The target is a SAM-dependent MTase RsmB/NOP-type domain-containing protein from Sulfolobaceae, possibly just one domain of it: MYNHKFLRLPCSAKLVYKILEIKQSATFQEIKSETGLPDRTIREAIKKLKEEGLIKTGICLDDTRSRVYIISECLKIE

The starting binder is an antibody Fv, numbered sequentially along each chain: VH: QVQLKESGPGLVAPSQSLSITCTVSGFSLTRNFVHWVRQPPGKGLEWLGVILNDGLSLYNSALMSRLSINRDNSKSQVFLKLNSLQTDDTAIYYCARAKGLNRDYLDYWGQGTLVTVSA VL: DIQMTQSPASLSASVGETVTITCRASENVNNELAWYQHKQGKSPQLLVYNANNLYEGVPSRFSGSGSGTQFSLKINSLQPEDFGSYYCQHYKNYPFTFGGGTKLEIK

Co-folded model of the target and the binder:
Amino acid sequence: MYNHKFLRLPCSAKLVYKILEIKQSATFQEIKSETGLPDRTIREAIKKLKEEGLIKTGICLDDTRSRVYIISECLKIE
Amino acid sequence: QVQLKESGPGLVAPSQSLSITCTVSGFSLTRNFVHWVRQPPGKGLEWLGVILNDGLSLYNSALMSRLSINRDNSKSQVFLKLNSLQTDDTAIYYCARAKGLNRDYLDYWGQGTLVTVSA
Amino acid sequence: DIQMTQSPASLSASVGETVTITCRASENVNNELAWYQHKQGKSPQLLVYNANNLYEGVPSRFSGSGSGTQFSLKINSLQPEDFGSYYCQHYKNYPFTFGGGTKLEIK
Repeated sequence: MYNHKFLRLPCSAKLVYKILEIKQSATFQEIKSETGLPDRTIREAIKKLKEEGLIKTGICLDDTRSRVYIISECLKIE
Repeated sequence: QVQLKESGPGLVAPSQSLSITCTVSGFSLTRNFVHWVRQPPGKGLEWLGVILNDGLSLYNSALMSRLSINRDNSKSQVFLKLNSLQTDDTAIYYCARAKGLNRDYLDYWGQGTLVTVSA
Repeated sequence: DIQMTQSPASLSASVGETVTITCRASENVNNELAWYQHKQGKSPQLLVYNANNLYEGVPSRFSGSGSGTQFSLKINSLQPEDFGSYYCQHYKNYPFTFGGGTKLEIK
């Protein structure tokens, strides 16, 4: 069961959030590979998730130019 | 009970590598984050890096080229490695736990281990 | 990276006084800020999390306030055991940087 914050997300943001819930962290390319979404759609979803405080960012050691997105809030009601 | 304990070499020569082991109990490495923090003598706390519950490590940008953090889940151990040591790497090294997922503050700390880098 | 500027760097006060330590973030960290006490010879200890929540077991004379980029730690009626160093840390995004610290000394 997901809380109201999840239910209000746009569909693309819900999908990206679900991928991060499963993987815990992912790069942009990993999100693209898993979702099949266009780049602009993924960027908009990431922007929304950051605005809602649902993800945090870091920089991956193996590619200092790539951001890593990390789930920061569990939206399931346990 | 939640505990963390650091074990390190004490004295290390410059240009060599530092290895410190953090042994944890009372929580799972696959459900929590472990951070590393150091304090050089007479200076403040410096965040070094973290290993997340999925095993991804993130680092202080100033140290990324020399630093690695790994773990062994079956032994409940987290490892810090710092290469190409200099005398200013002398510090007390701490590991600390965060629950993660909106609880990223460091609620439990190890006792710390002093590492002296000296010729 | 988000920089944390802590002031004052050192502070002298007497037992019974009230002191305030401040911390400024270079960009918005919402309420994702913690305060730690670090006494010589001991591990750092969490005092306050999420800017204003007192950690379990911490005396009520400690309190945190602020949000965004400006934060304060207040210690009412200083006790002898309160002397030591204090650090803020943000956890908005990695890396999770500390402030430079405030050394609280007996006057």

The site spans the target's Gln24–Ser25 loop, the strand residues around Lys56 and Ile70, and the loop at Ser72. Heavy CDR-H2 contacts Gln24, Ser25, Leu61, Val68 and Ile70, while CDR-H3 lies against Ile71 and Ser72. Light CDR-L3 hydrogen-bonds to Lys56 and Thr57, and Lys56 also forms salt bridges with heavy Asp104 and light Glu32. Binder residues are labelled heavy or light; the partners they contact belong to the target.

All structures and effects here come from computation, not experiment. Each mutant is built on and compared with the reference, the best design up to that point.

Heavy Leu101 to Gly with light Tyr94 to Phe reduces predicted binding. Light Phe94 keeps the tyrosine's backbone hydrogen bond to Thr57 and its packing on Ile70. Heavy Leu101 rests on Ile71 and Ser72, whereas glycine, having no side chain, only grazes that stretch. The lost packing is the likelier cause, though the substitutions are not tested separately.

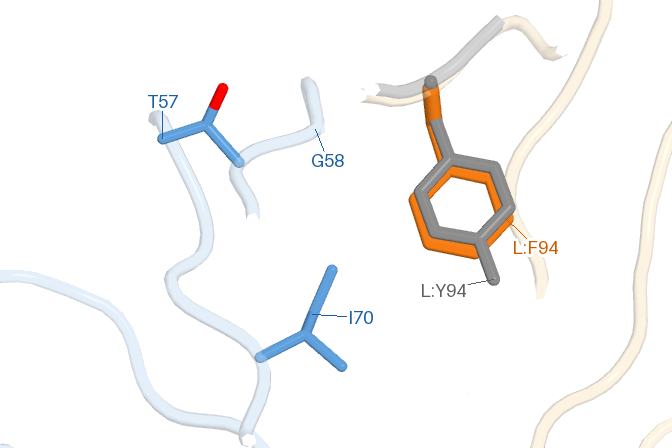
Light Tyr94 to Phe near target Thr57, Gly58 and Ile70, with the old side chain gray, the new one orange and target residues blue. Dashes in these pictures mark polar contacts in a single prediction; the text goes by what most predictions agree on, which may be fewer bonds.

With heavy Leu52 to Ile and light Tyr91 to Asp, predicted binding is essentially unchanged, and the reference stays. Either aliphatic side chain at heavy 52 packs on Ile70. Light 91 bonds to Lys56 through its backbone, which may be why such a different side chain is tolerated.

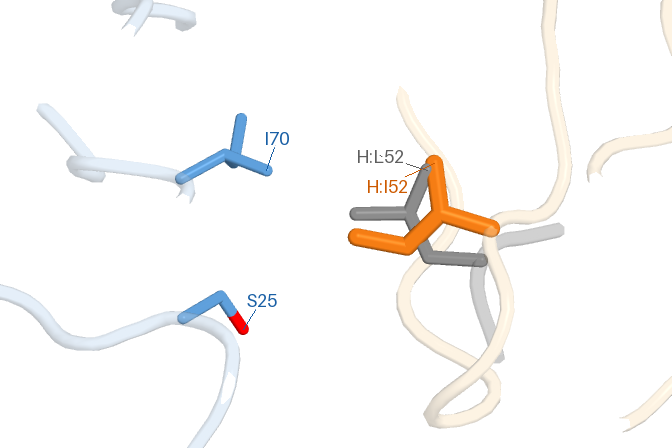
Heavy Leu52 to Ile, with target Ser25 and Ile70.

Heavy Asp54 to His plus light Tyr91 to Arg also leaves predicted affinity about level. Heavy His54 packs on Gln24 and hydrogen-bonds to Ser25 as the aspartate does. Light Arg91 retains the backbone bond but places a positive charge near Lys56. Light Phe96 gains packing on that lysine while heavy Leu52 loses Ile70, so the effects may cancel. Neither substitution is kept.

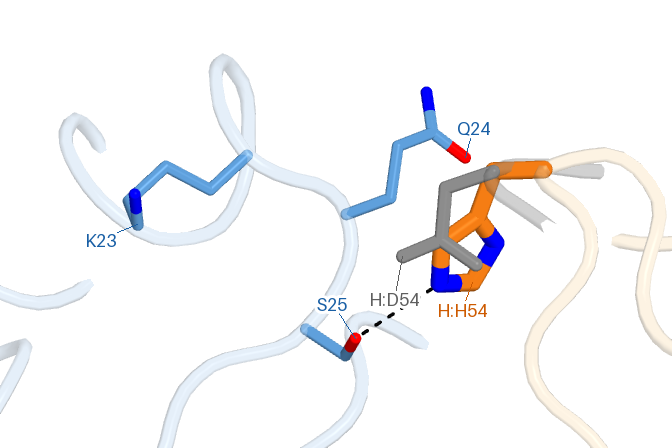
Heavy Asp54 to His, with target Lys23, Gln24 and Ser25.

Heavy Asn53 to Gly together with light Val29 to Ile gives a predicted gain, and this mutant becomes the reference. The asparagine's hydrogen bond to Gln24 disappears, but neighbouring heavy Asp54 gains a backbone bond to the same residue. Glycine plausibly lets the CDR-H2 main chain settle against the target loop. Light 29 has no steady target contact in either form, although an indirect contribution is possible.

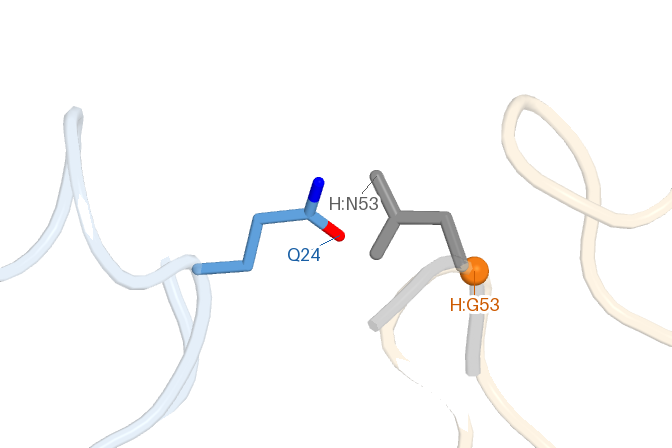
Heavy Asn53 to Gly, with target Gln24.

A large predicted loss follows heavy Leu56 to Trp with heavy Leu101 to Gly. The leucine at heavy 56 packs on Val68, while the bulkier tryptophan lies on Cys60 instead. Glycine at heavy 101 again gives up packing, here along Ile71 to Glu73. Both mutants carrying this glycine lose ground, suggesting that the position needs a side chain, though the tryptophan may add to the damage.

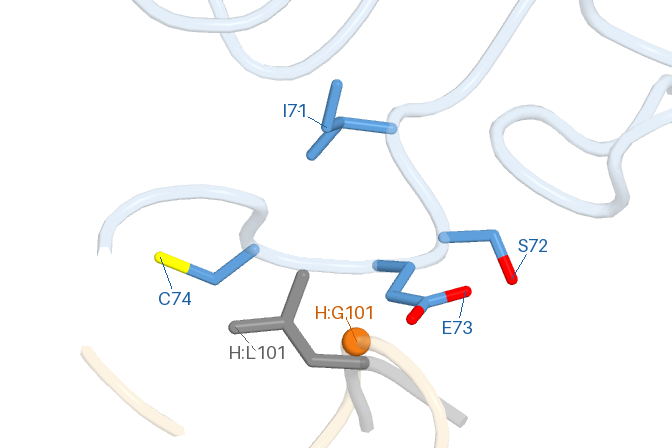
Heavy Leu101 to Gly, with target Ile71, Ser72, Glu73 and Cys74.

When heavy Asp54 to Tyr is combined with light Tyr94 to Arg, predicted affinity decreases sharply. In the reference, heavy Asp54 engages Gln24 and Ser25, and light Tyr94 pairs with the Thr57 backbone and covers Ile70. The mutant cannot be placed reliably on the target, so its contacts are unknown. A bulky ring at the polar loop or a charge beside hydrophobic Ile70 could each be responsible.

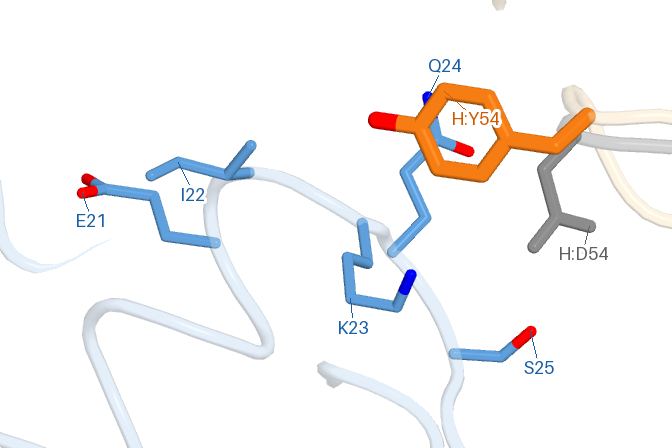
Heavy Asp54 to Tyr, laid onto the earlier design's pose, with target Glu21 through Ser25.

Heavy Lys99 to Val with light Tyr91 to Thr improves predicted binding, and both are carried forward. Heavy 99 makes no steady target contact before or after, and light Thr91 preserves the backbone bond to Lys56. The differences lie elsewhere: heavy Thr30 and Gly53 gain backbone bonds to Gln24, and heavy Phe33 packs on Ile70. Meanwhile heavy Leu101 leaves Ile71 and Glu73, and heavy Asn102 loses its backbone pairing with Ser72. The smaller side chains may let the loops reseat, but neither can be credited alone.

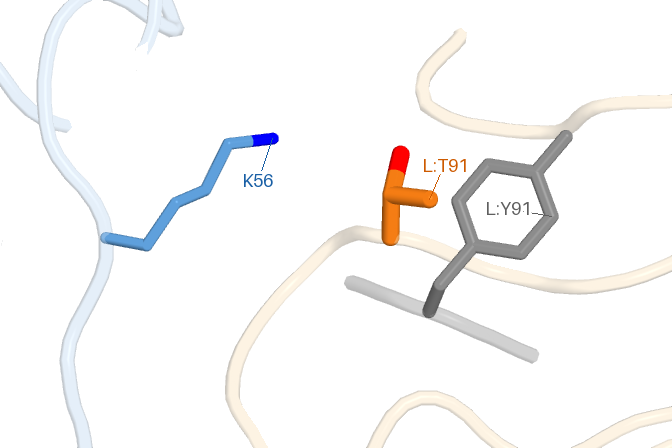
Light Tyr91 to Thr, with target Lys56.

Light Glu32 to Tyr, on its own, strongly reduces predicted binding. The glutamate forms a salt bridge with Lys56, whereas the tyrosine merely packs against it. With nothing else substituted, this is good evidence that the lysine favors a negatively charged partner here over an aromatic surface.

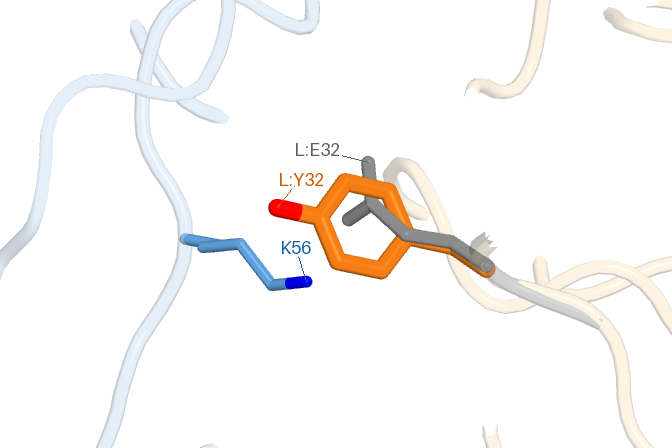
Light Glu32 to Tyr beside target Lys56, with the old binder laid onto the new pose.

Predicted affinity drops steeply for heavy Gly53 to Ile plus heavy Arg103 to Lys. Heavy Ile53 packs on Gln24 in place of the glycine's backbone bond, and heavy Thr30 and Asp54 lose their backbone bonds there too. In the reference, heavy Arg103 packs on Ile71 and hydrogen-bonds to the Ser72 backbone; the lysine holds no steady contact. Heavy Phe33 also leaves Ile70. New contacts from heavy Leu101 and Asn102 to Ser72, and from light Asn93 to the Thr57 backbone, do not compensate. A branched side chain at heavy 53 may push the loops out of position.

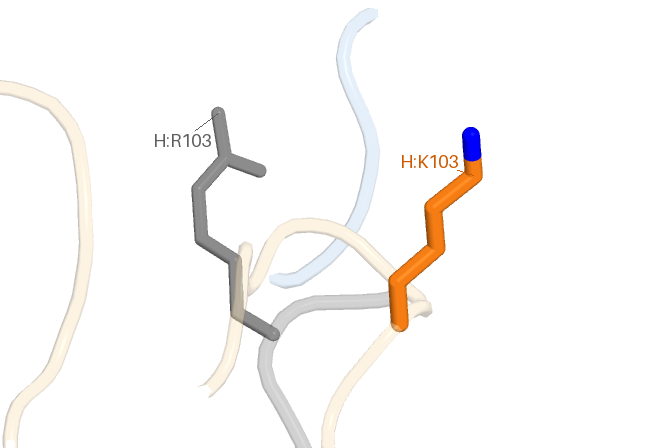
Heavy Arg103 to Lys, with the old binder laid onto the new pose and no target residue close enough to draw.

Heavy Phe33 to Ser with heavy Asp54 to Ser produces a large predicted loss. Serine at heavy 33 no longer reaches Ile70. At heavy 54 it keeps a hydrogen bond to Ser25 but loses the aspartate's hold on Gln24 and on the Ser25 backbone. Heavy Gly53 lets go of Gln24 and heavy Arg103 of Ile71, although light Asn93 gains a bond to the Thr57 backbone. The mutant appears to weaken the hydrophobic patch and the polar loop contact together.

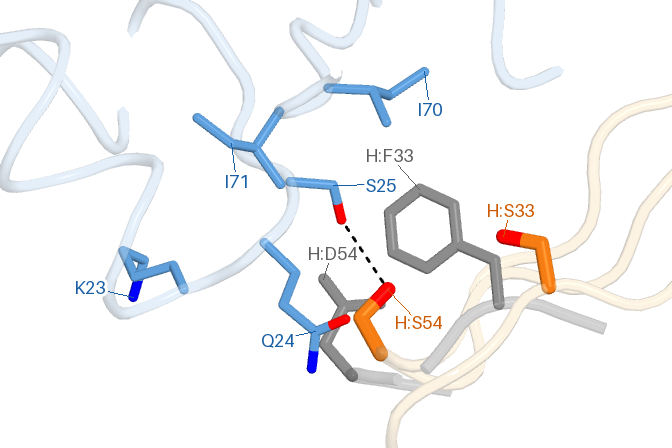
Heavy Asp54 to Ser and Phe33 to Ser, with target Lys23, Gln24, Ser25, Ile70 and Ile71.

Heavy Leu101 to Trp increases predicted affinity and supplies the new reference. Both residues make the same backbone-to-backbone hydrogen bond with Cys74, so the contacts do not explain the gain. The large indole may shield that bond or steady CDR-H3, which would fit the earlier losses with glycine.

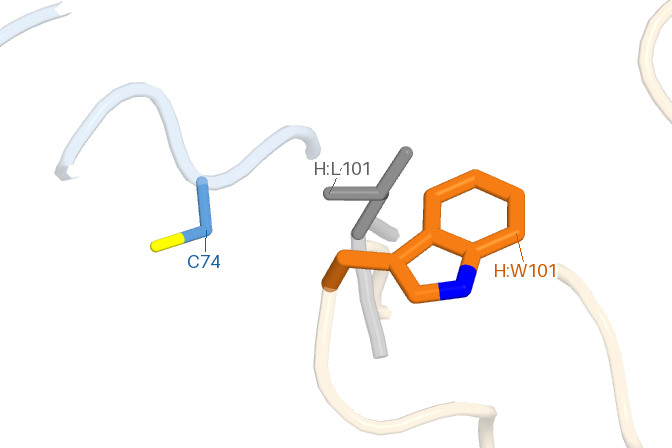
Heavy Leu101 to Trp, with target Cys74.

For heavy Gly53 to Phe with light Asn93 to Phe, predicted binding is greatly reduced. The original residues hydrogen-bond to Gln24 and Thr57 respectively, and the mutant yields no dependable bound structure. A phenyl ring could crowd the close backbone approach at heavy 53, and it cannot replace the amide's hydrogen bonding at light 93.

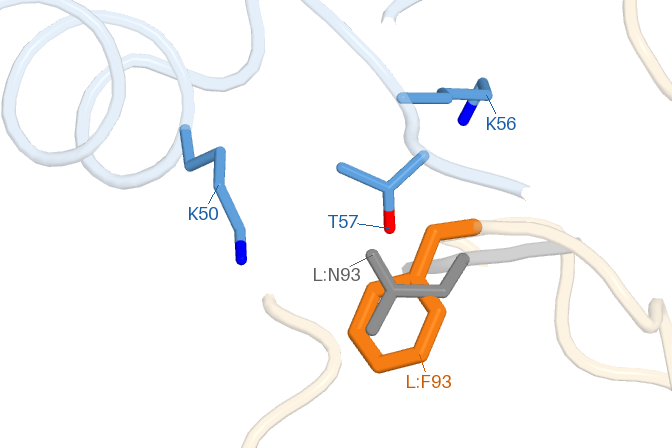
Light Asn93 to Phe, with target Lys50, Lys56 and Thr57.

Heavy Phe33 to Gln plus heavy Asp54 to Glu brings a large predicted loss as well. The glutamine abandons the ring's packing on Ile70 and Ile71. Glutamate keeps the aspartate's charge but only its bond to Ser25, and heavy Thr30 and Gly53 also detach from Gln24. Heavy Trp101 trades its backbone bond to Cys74 for packing on Ile71, Glu73 and Cys74. Charge alone seems insufficient at heavy 54, although the missing ring could account for much of the loss.

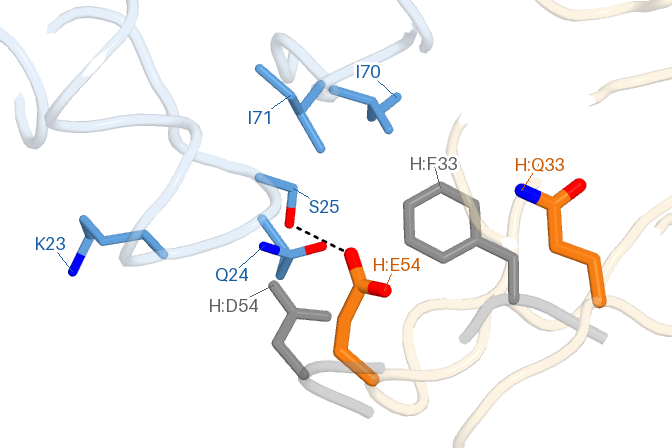
Heavy Asp54 to Glu and Phe33 to Gln, with target Lys23, Gln24, Ser25, Ile70 and Ile71.

Predicted affinity decreases with heavy Trp101 to Glu and heavy Arg103 to Tyr. The backbone bonds to Cys74 and Ser72 survive, and the tyrosine extends the arginine's packing on Ile71 and Ser72 to Glu73, so no missing contact explains the result. Electrostatics may matter, since the pair adds a negative charge and removes a positive one near target Glu73.

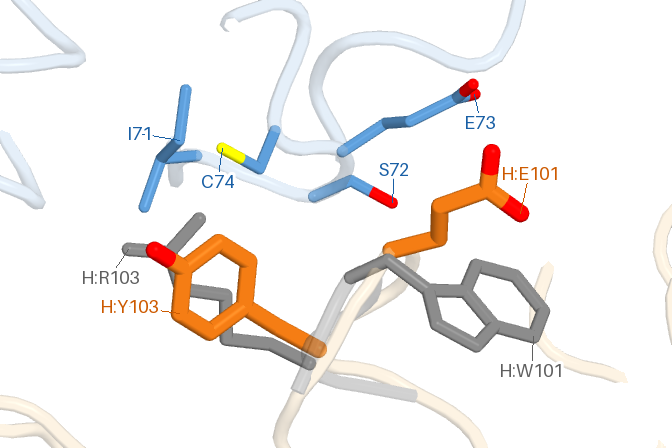
Heavy Arg103 to Tyr and Trp101 to Glu, with target Ile71 through Cys74.

Heavy Gly53 to Asn, the starting residue, combined with light Thr91 to Glu sharply reduces predicted binding. The reference has backbone bonds from these positions to Gln24 and Lys56, while the mutant's placement is too uncertain to assign contacts. Light 91 has already accepted an acidic residue, and every replacement of heavy Gly53 accompanies a large loss. That points toward the asparagine without isolating it.

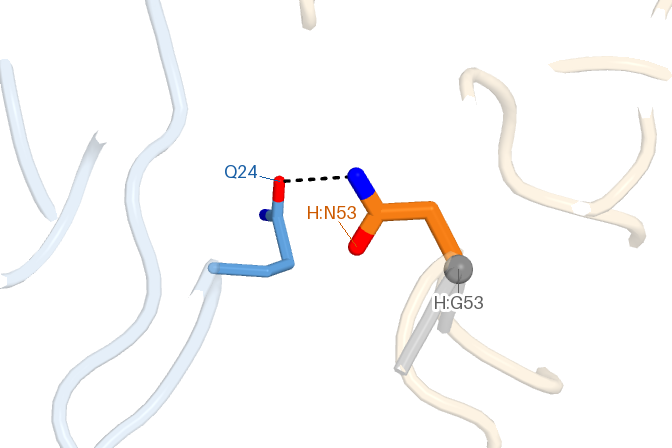
Heavy Gly53 to Asn, with target Gln24.

Heavy Trp101 to Ile with heavy Arg103 to Lys gives a predicted loss. The isoleucine keeps the backbone bond to Cys74, and this time the lysine reproduces the arginine's contacts with Ile71 and Ser72. The contacts again offer no explanation. Because tryptophan alone improves on leucine, returning to a smaller aliphatic residue is a plausible cause.

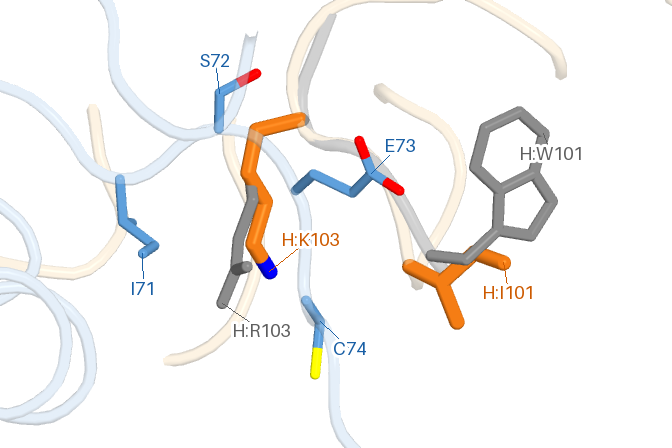
Heavy Arg103 to Lys and Trp101 to Ile, with target Ile71 through Cys74.

Heavy Leu58 to Ile leaves predicted binding about the same and is not adopted. The leucine only brushes Gly58 to Cys60, Val68 and Ile70 of the target, whereas the isoleucine packs on Ile70. Heavy Leu56 gains packing on Cys60 and light Asn93 and Tyr94 on Thr57, but light Asn93 loses its hydrogen bond there. The exchange appears to be roughly even.

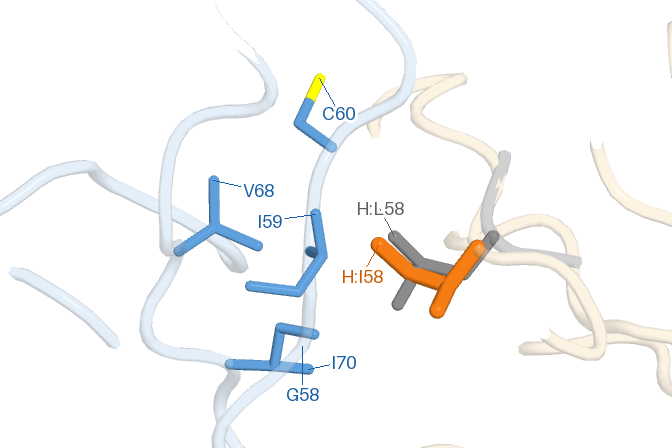
Heavy Leu58 to Ile, with target Gly58, Ile59, Cys60, Val68 and Ile70.

Light Tyr94 to Leu causes a large decrease in predicted affinity. The tyrosine packs on Lys56 and Ile70 and pairs with the Thr57 backbone. The leucine instead contacts His4, outside the original site, which suggests a different binding pose. Heavy Asp54 also loses hydrogen bonds at Gln24 and Ser25, and heavy Met64 leaves Leu61. Since phenylalanine preserves the local contacts in an earlier mutant, the aromatic ring probably matters more than hydrophobicity alone.

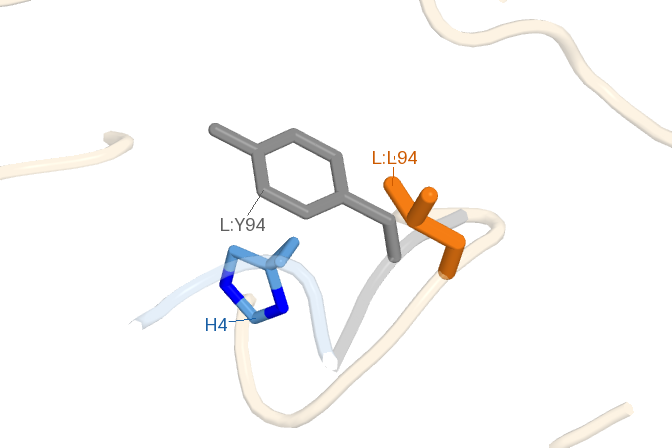
Light Tyr94 to Leu beside target His4, with the old binder laid onto the new pose.

The best design carries heavy Asn53 to Gly, Lys99 to Val and Leu101 to Trp, with light Val29 to Ile and Tyr91 to Thr. Its interface is modelled with confidence, and predicted binding is greatly improved over the start.

Its sequence is: VH: QVQLKESGPGLVAPSQSLSITCTVSGFSLTRNFVHWVRQPPGKGLEWLGVILGDGLSLYNSALMSRLSINRDNSKSQVFLKLNSLQTDDTAIYYCARAVGWNRDYLDYWGQGTLVTVSA VL: DIQMTQSPASLSASVGETVTITCRASENINNELAWYQHKQGKSPQLLVYNANNLYEGVPSRFSGSGSGTQFSLKINSLQPEDFGSYYCQHTKNYPFTFGGGTKLEIK

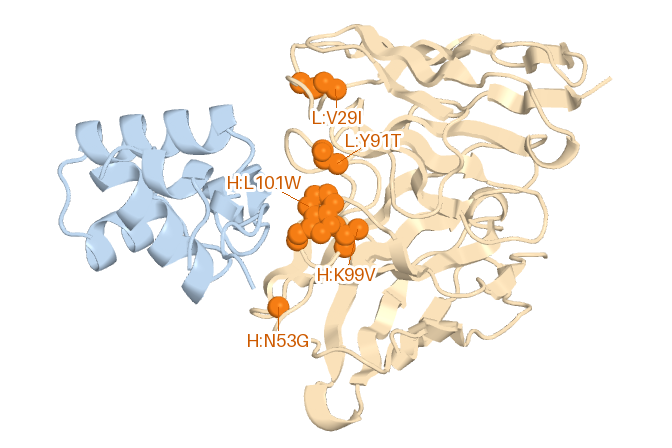
The whole final complex, with the target pale blue, the binder pale orange and side chains that differ from the start as orange spheres.

Against this target, the predictions favor acidic partners for Lys56, at light Glu32 and heavy Asp104, and aromatic cover for Ile70, from light Tyr94 and heavy Phe33. At the Gln24–Ser25 loop they favor a close backbone approach, with glycine at heavy 53 and aspartate at heavy 54, though histidine is tolerated there in an earlier background. Along Ser72 to Cys74 they favor backbone pairing, with tryptophan at heavy 101 and arginine at heavy 103. Heavy Leu56, Tyr59 and Met64 provide hydrophobic contact with Val68 and Leu61, and light Asn93 offers a polar partner for Thr57. Light 91 binds through its backbone and accepts varied side chains, while heavy 52 and 58 take leucine or isoleucine.

The clearest things to avoid, each a large predicted loss in isolation, are replacing the acid at light 32 with tyrosine and the ring at light 94 with leucine. Paired substitutions also argue, less directly, against any side chain at heavy 53, polar residues at heavy 33 and glycine at heavy 101.